The surface this nanobody covers on its target, a PadR family transcriptional regulator from Actinomycetota, runs from a helical face across to neighbouring strands and loops. It mixes exposed aromatic rings, prolines and glycines with several charged side chains. All structures and binding outcomes described here come from computation rather than measurement.

Target sequence: MRGVLGLCVLRTVADGDTYGYAIAQGLERAGLGTVKGGTLYPLLSRFESAGLLEAQWEPGDGGPGRKHYRLTEDGHRELREGSARWARFADLTRTRLTGHPPATGPATTPRKQP

Starting nanobody: QWQLVESGGGLVQAGGSLRLSCTASGFTEIFNEMGWYRQTAGNEREWVALILIDGVTDYADSVKGRFTISRDNAKNTVYLQMNSLKPEDTAVYYCTALYIDRARGEEYYYWGQGTPVTVSS

Modelled complex:
Amino acid sequence: MRGVLGLCVLRTVADGDTYGYAIAQGLERAGLGTVKGGTLYPLLSRFESAGLLEAQWEPGDGGPGRKHYRLTEDGHRELREGSARWARFADLTRTRLTGHPPATGPATTPRKQP
Amino acid sequence: QWQLVESGGGLVQAGGSLRLSCTASGFTEIFNEMGWYRQTAGNEREWVALILIDGVTDYADSVKGRFTISRDNAKNTVYLQMNSLKPEDTAVYYCTALYIDRARGEEYYYWGQGTPVTVSS
Repeated sequence: MRGVLGLCVLRTVADGDTYGYAIAQGLERAGLGTVKGGTLYPLLSRFESAGLLEAQWEPGDGGPGRKHYRLTEDGHRELREGSARWARFADLTRTRLTGHPPATGPATTPRKQP
Repeated sequence: QWQLVESGGGLVQAGGSLRLSCTASGFTEIFNEMGWYRQTAGNEREWVALILIDGVTDYADSVKGRFTISRDNAKNTVYLQMNSLKPEDTAVYYCTALYIDRARGEEYYYWGQGTPVTVSS
């Protein structure tokens, strides 16, 4: 559950969707389909507990408060580093499933065969 | 008047059990999530457990396997069954509830006043 969906949640919060309902809508706009509350809200609580998200509690004026999330420094680092790990995994998996080598940056020049 | 009222806290020996209750009064809505946080002296509140309207639950690693959350929607009440209690579980326990206002695209959180739990060694 924390794989690519978790990274997408961190990205969505970084982009300014700061509470559960808004985050779910942001994920849907990004093409990830409907993310159910049964998946999203436990993930947010786990990210808060792990120090990747910080919750800000805004008291209501005579009514209910509000809870907004922001990424911590650890959250930003996980988003950056986790995205890089995912991109590498996606390249390796694509190669395995299709038989085509991954796209690479500066690479060894293939030897020509006679 | 909106109110979450916790009860069931108290003093218990290590290894013992307590059952916390939290009843929402002044609400006619069924909450999308209810849950528990706890706070030790000098520290920030930490998440303990949640339960969603469809019955999905989740727990902090420190309590998983020992605590069980449940809810009774007809009574607008959430429960926390705490077994195998440890001195580290000593804290003030706060009930929370979440209401999603789909018409406004908003969500609102409610807090209780807290119920103290002391676990003696």

Numbering is sequential along each chain, not by an antibody scheme. The binder's CDR2 lies against the target helix around Pro42, its CDR3 reaches from target Tyr21 to Pro64, and its framework meets target Glu48 and Trp57, among others. Each candidate is made from the incumbent, the best design so far, and its mutations carry forward only if it takes that place.

The first candidate is Arg102Gln/Tyr110His, in CDR3, where Arg102 grazes target Tyr21 and Tyr110 rests on target Pro64. The pair is predicted to be very harmful. No reliable binding pose emerges. Losing the tyrosine's fit against proline may be responsible, but the two mutations cannot be separated.

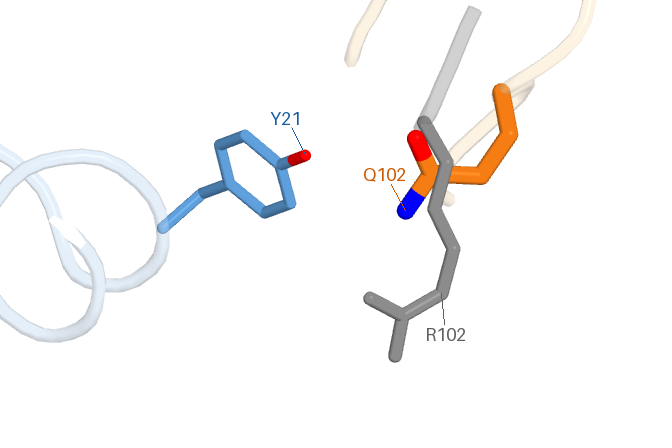
Arg102Gln overlaid on the earlier pose beside target Tyr21, with the old side chain gray, the new one orange and the target blue. These views use one predicted model apiece and draw its polar contacts as dashes; only those that persist from model to model count as bonds in the text.

Ile100Val shortens a CDR3 side chain that lies against target Tyr21 and Tyr41. Though only a carbon is removed, the mutation is predicted to be severely harmful. The complex no longer models convincingly, which suggests that the full reach of isoleucine is needed to meet both rings.

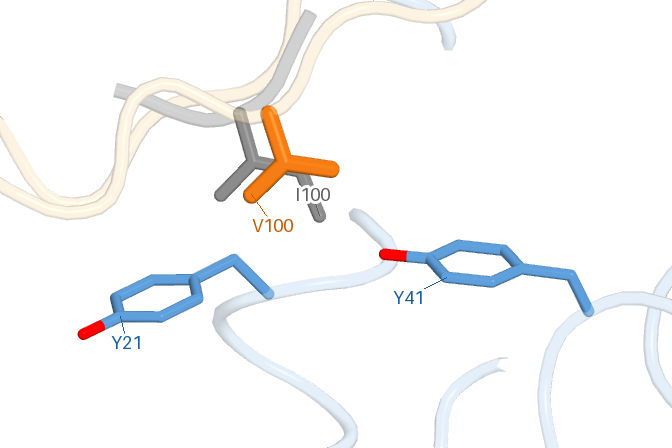
Ile100Val with target Tyr21 and Tyr41.

Next comes Glu107Met/Tyr109Val, also in CDR3. Glu107 leans on target Tyr19 and hydrogen-bonds to target Tyr41 and the backbone of Gly20 and Tyr21. Binder Tyr109 lies against target Trp57 and Lys67 and pairs its backbone with Gly65. The combination is predicted to be highly harmful. There is no trustworthy pose to inspect, but a polar network and an aromatic surface disappear together, and either could matter.

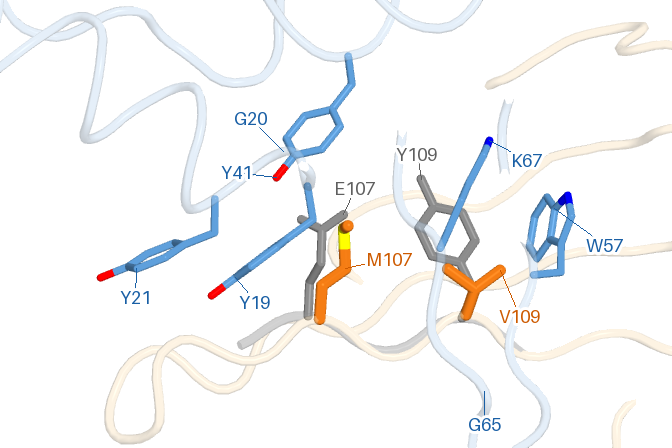
Glu107Met/Tyr109Val overlaid on the earlier pose, with target Tyr19, Gly20, Tyr21, Tyr41, Trp57, Gly65 and Lys67.

Glu107Asn changes that hydrogen-bonding glutamate alone. It is predicted to be very harmful, leaving the binder's placement uncertain. Polarity alone seems insufficient: asparagine is shorter and neutral, and probably cannot engage the target backbone as a carboxylate does.

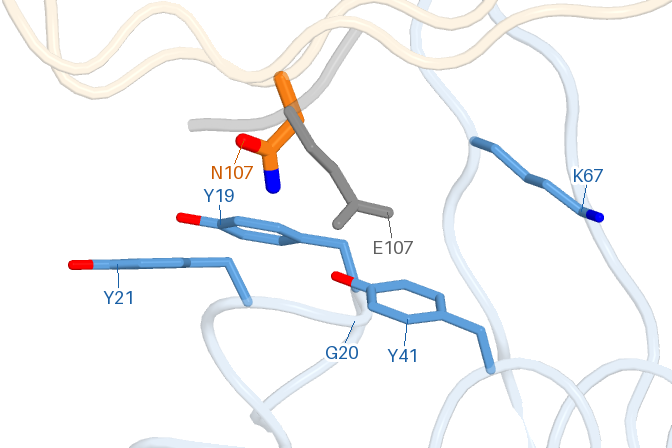
Glu107Asn overlaid on the earlier pose, with target Tyr19, Gly20, Tyr21, Tyr41 and Lys67.

Gly105Leu/Glu107Phe replaces the same glutamate along with a CDR3 glycine whose backbone hydrogen-bonds to target Tyr19. A strongly harmful effect is predicted, and no dependable pose is found. Phenylalanine cannot make the glutamate's hydrogen bonds, and leucine may also restrict a loop conformation that glycine allows.

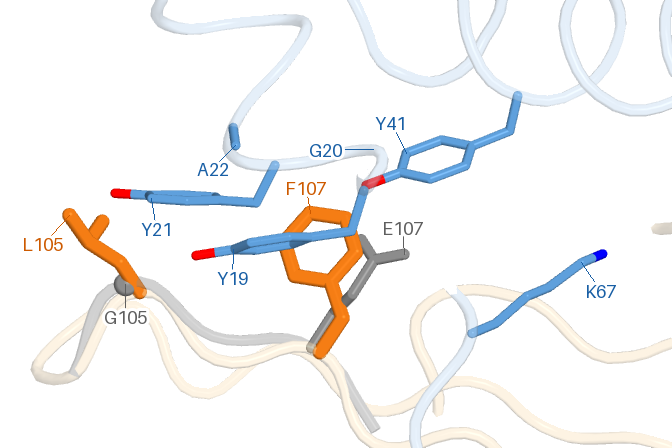
Gly105Leu/Glu107Phe overlaid on the earlier pose, with target Tyr19, Gly20, Tyr21, Ala22, Tyr41 and Lys67.

In Glu107Val/Tyr110Ile, branched aliphatic residues replace the glutamate by target Gly20 and the tyrosine on target Pro64. This candidate is predicted to be very harmful. Its contacts cannot be read with confidence. Losing the carboxylate could be explanation enough, so little can be concluded about binder position 110.

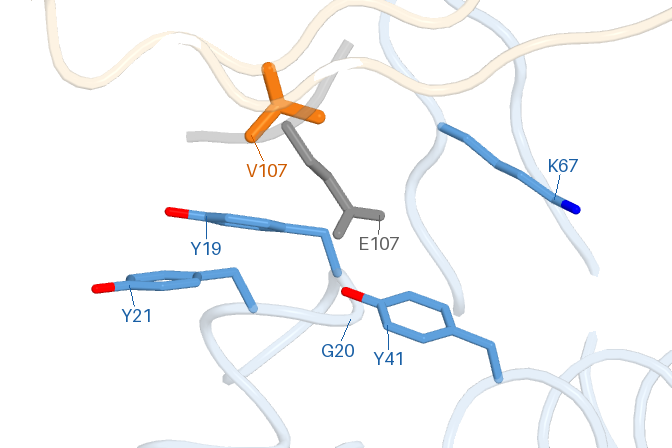
Glu107Val overlaid on the earlier pose, with target Tyr19, Gly20, Tyr21, Tyr41 and Lys67.

Ala103Gly/Tyr108Trp alters a CDR3 alanine with no consistent target contact and a tyrosine that sits on target Pro64. The pair is predicted to be helpful, and this candidate becomes the incumbent. Trp108 spreads over target Pro64, Gly65 and Arg66, while Gly103 still has no regular partner. Elsewhere, binder Trp2 picks up target Gly63, and binder Asp58 now packs against target Arg46. The broader ring could explain the gain, but so could a loop loosened by glycine.

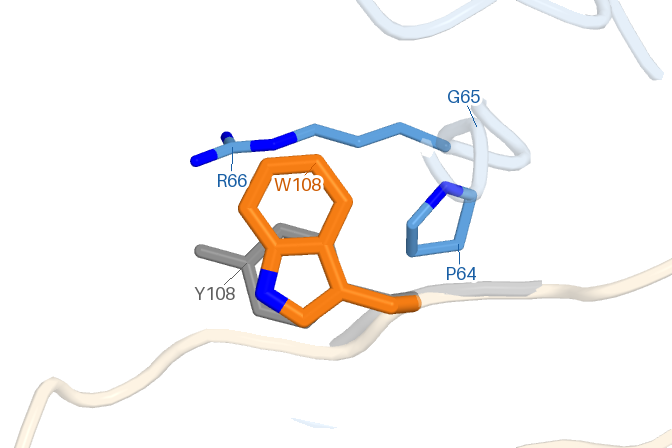
Tyr108Trp with target Pro64, Gly65 and Arg66.

Leu98Lys puts a charge near the base of CDR3, where leucine touches target Tyr41. The prediction is that it is severely harmful, with no well-defined complex. A likely reason is the cost of taking lysine's charge out of water at a hydrophobic contact.

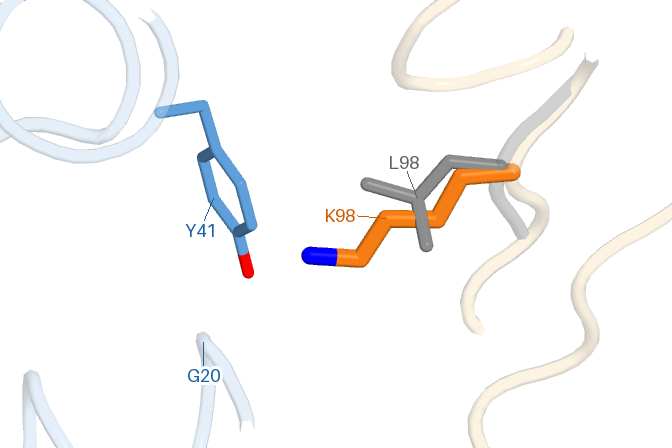
Leu98Lys overlaid on the earlier pose, with target Gly20 and Tyr41.

Asp58Glu/Trp108Tyr lengthens the CDR2 acid that touches target Pro42 and forms a salt bridge with Arg46, and restores tyrosine where tryptophan covers target Pro64 through Arg66. Together they are predicted to be helpful, giving a new incumbent that retains Gly103. Glu58 keeps the aspartate's partners, and Tyr108 again touches only target Pro64, so the contacts do not explain the gain. The longer acid may form its salt bridge with less strain, though that mutation is not tested alone.

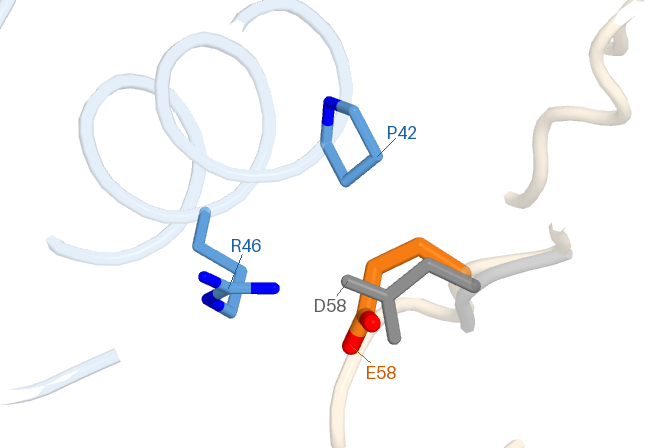
Asp58Glu with target Pro42 and Arg46.

Leu52Ser changes the CDR2 leucine lying over target Gly38 and Pro42. It is predicted to be highly harmful, and the binder finds no convincing position. Glycine and proline offer a compact, nonpolar patch of helix, which a small polar serine probably leaves uncovered.

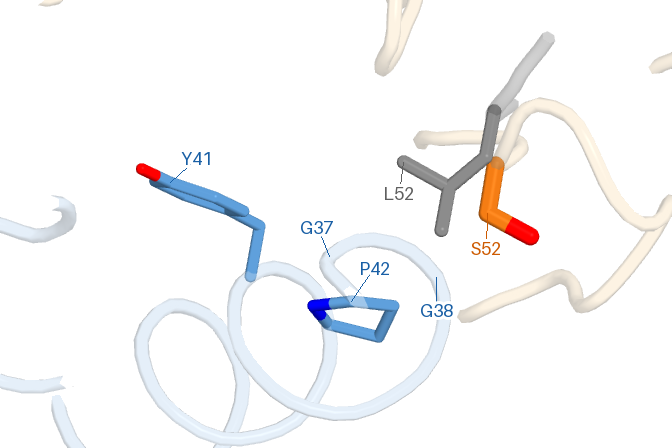
Leu52Ser with target Gly37, Gly38, Tyr41 and Pro42.

Nearby in CDR2, Asp54Tyr replaces a residue that only brushes target Gly38. This is predicted to be very harmful, without a reliable pose. So slight a contact does not account for the result; the ring may crowd the target helix, or the aspartate may help shape the binder's loop.

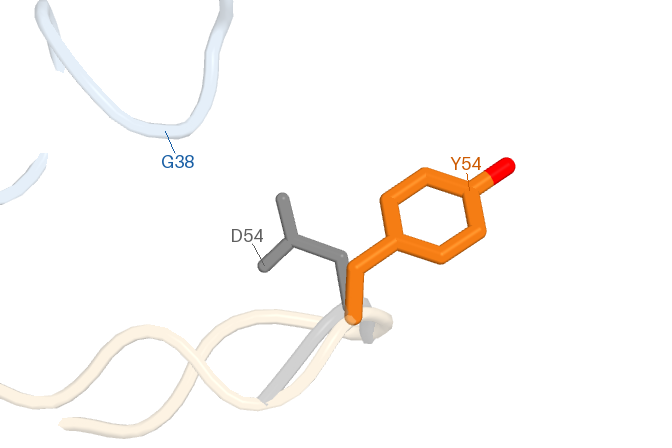
Asp54Tyr overlaid on the earlier pose, with target Gly38.

Leu52Val/Leu98Tyr shrinks the leucine on target Gly38 and Pro42 and enlarges the one on target Tyr41. The predicted effect is strongly harmful, and the binding geometry is unresolved. Valine might leave a gap and tyrosine might not fit, but neither can be singled out.

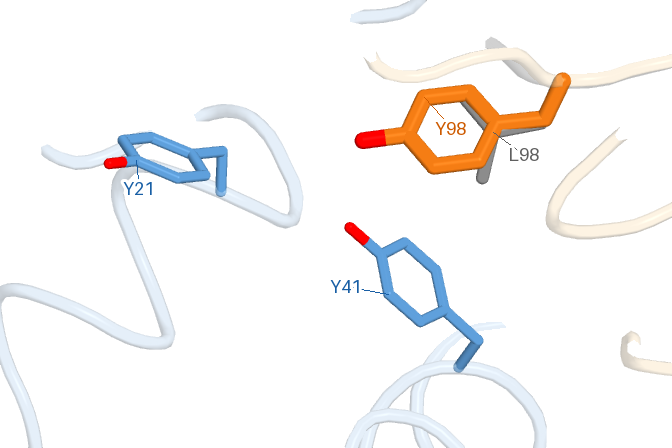
Leu98Tyr overlaid on the earlier pose, with target Tyr21 and Tyr41.

Glu58Gln/Tyr108Arg neutralizes the acid paired with target Arg46 and replaces the ring on target Pro64 with a cation. These mutations are predicted to be severely harmful. No credible pose remains. Glutamine cannot form the salt bridge, and the new arginine may be repelled by target Arg66, so both could contribute.

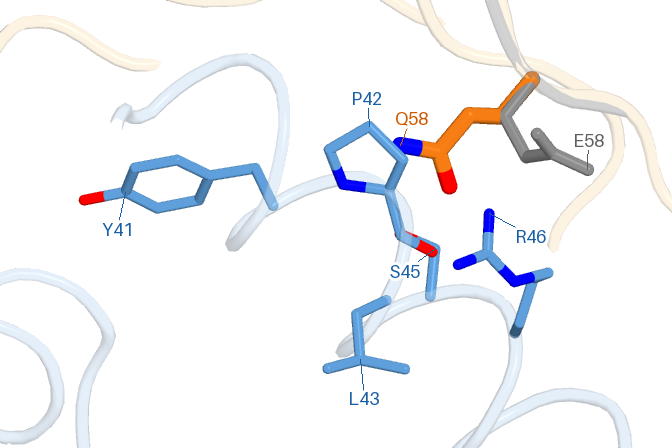
Glu58Gln overlaid on the earlier pose, with target Tyr41, Pro42, Leu43, Ser45 and Arg46.

Glu58Tyr/Glu107Leu exchanges both the glutamate at target Arg46 and the one bonded to target Gly20, Tyr21 and Tyr41. The candidate is predicted to be very harmful and cannot be placed with confidence. Presumably hydrophobic bulk is no substitute for these carboxylates, although their separate shares are unknown.

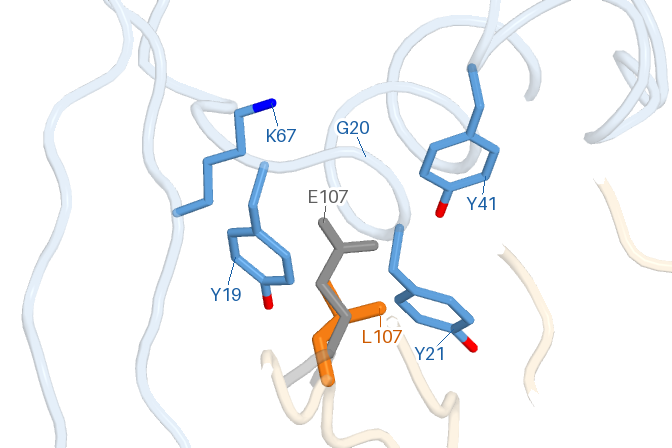
Glu107Leu overlaid on the earlier pose, with target Tyr19, Gly20, Tyr21, Tyr41 and Lys67.

Leu52Met returns to the CDR2 leucine over target Gly38 and Pro42. The mutation is predicted to be helpful and joins the incumbent. Methionine keeps both contacts and reaches target Gly37 and Tyr41 as well, although binder Tyr37 loses its packing against target Glu48. A longer, flexible, nonpolar chain seems to follow this helix better, consistent with the poor result for serine.

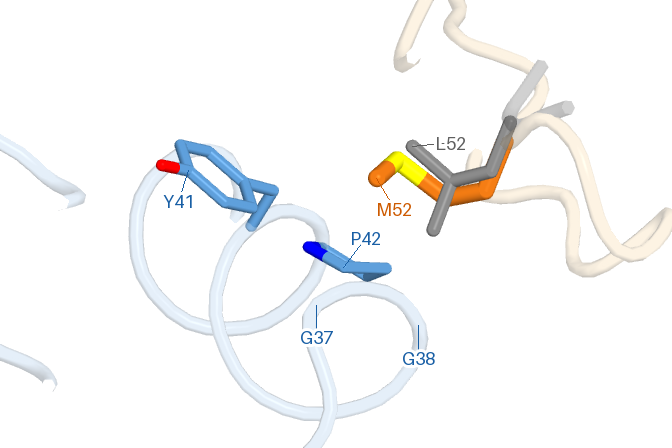
Leu52Met with target Gly37, Gly38, Tyr41 and Pro42.

Val56Ile/Arg102Lys alters a CDR2 valine on target Gly38 and the CDR3 arginine, which now rests against target Tyr21. The pair is predicted to be harmless but brings no clear gain, so the incumbent stays. Both new residues keep the same partners, probably because each preserves the character of the side chain it replaces.

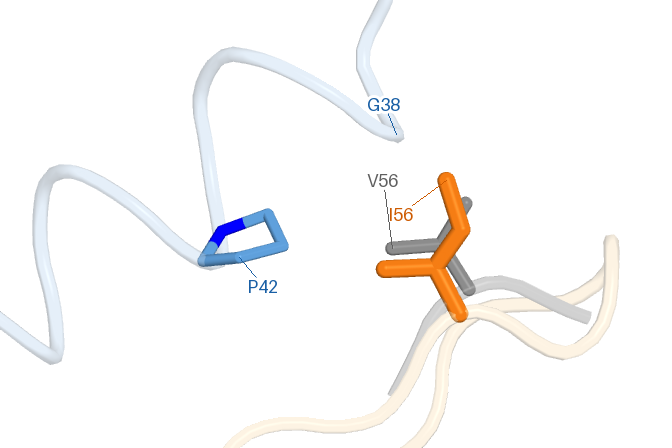
Val56Ile with target Gly38 and Pro42.

Val56Thr swaps a methyl for a hydroxyl on the valine touching target Gly38. Its predicted effect is neutral, and it is not carried forward. Threonine only skims target Gly38 and Pro42, suggesting that close packing from binder position 56 contributes little.

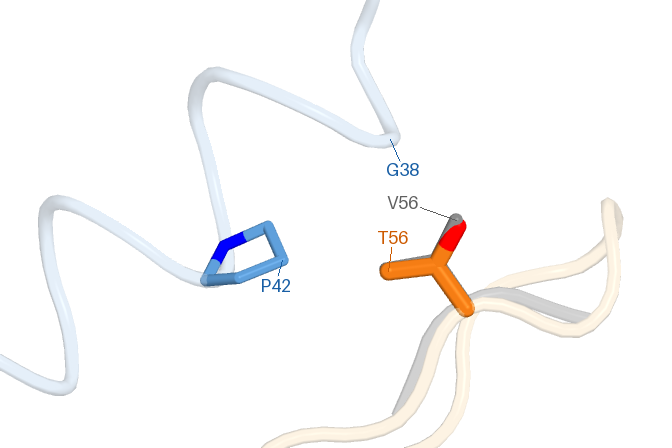
Val56Thr with target Gly38 and Pro42.

The best design of the series is therefore Leu52Met/Asp58Glu/Ala103Gly. It is predicted to be a far better binder than the start, and its interface is modelled with confidence.

Final nanobody: QWQLVESGGGLVQAGGSLRLSCTASGFTEIFNEMGWYRQTAGNEREWVALIMIDGVTEYADSVKGRFTISRDNAKNTVYLQMNSLKPEDTAVYYCTALYIDRGRGEEYYYWGQGTPVTVSS

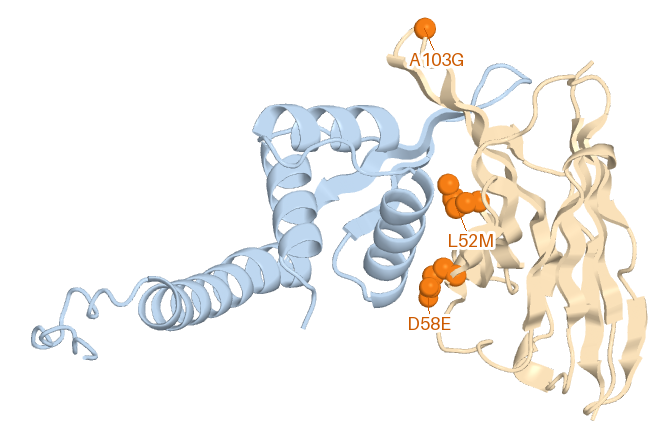
The whole final complex, with the target pale blue, the binder pale orange and the side chains that differ from the start as orange spheres.

On the target's helical face, the predictions favor nonpolar side chains of the right reach: methionine at binder position 52 over target Gly37, Gly38, Tyr41 and Pro42, leucine at 98 against target Tyr41, and isoleucine at 100 against target Tyr21 and Tyr41. They also favor well-placed acids, with binder Glu107 hydrogen-bonding to the target backbone at Gly20 and Tyr21, and binder Glu58 pairing with target Arg46. Toward the strands, the best design keeps its aromatic Tyr108 and Tyr110 on target Pro64 and Tyr109 on target Trp57, though these are only mutated alongside other positions. The binder's framework contacts through Tyr37, Trp47 and Trp111, and its Glu106 salt bridge to target Arg66, persist but are untested.

Binder positions 56 and 102 appear to tolerate conservative changes. The predictions argue against shortening binder residues 52 or 100, putting a positive charge at 98, placing a bulky ring at 54, or giving up the glutamate at 107.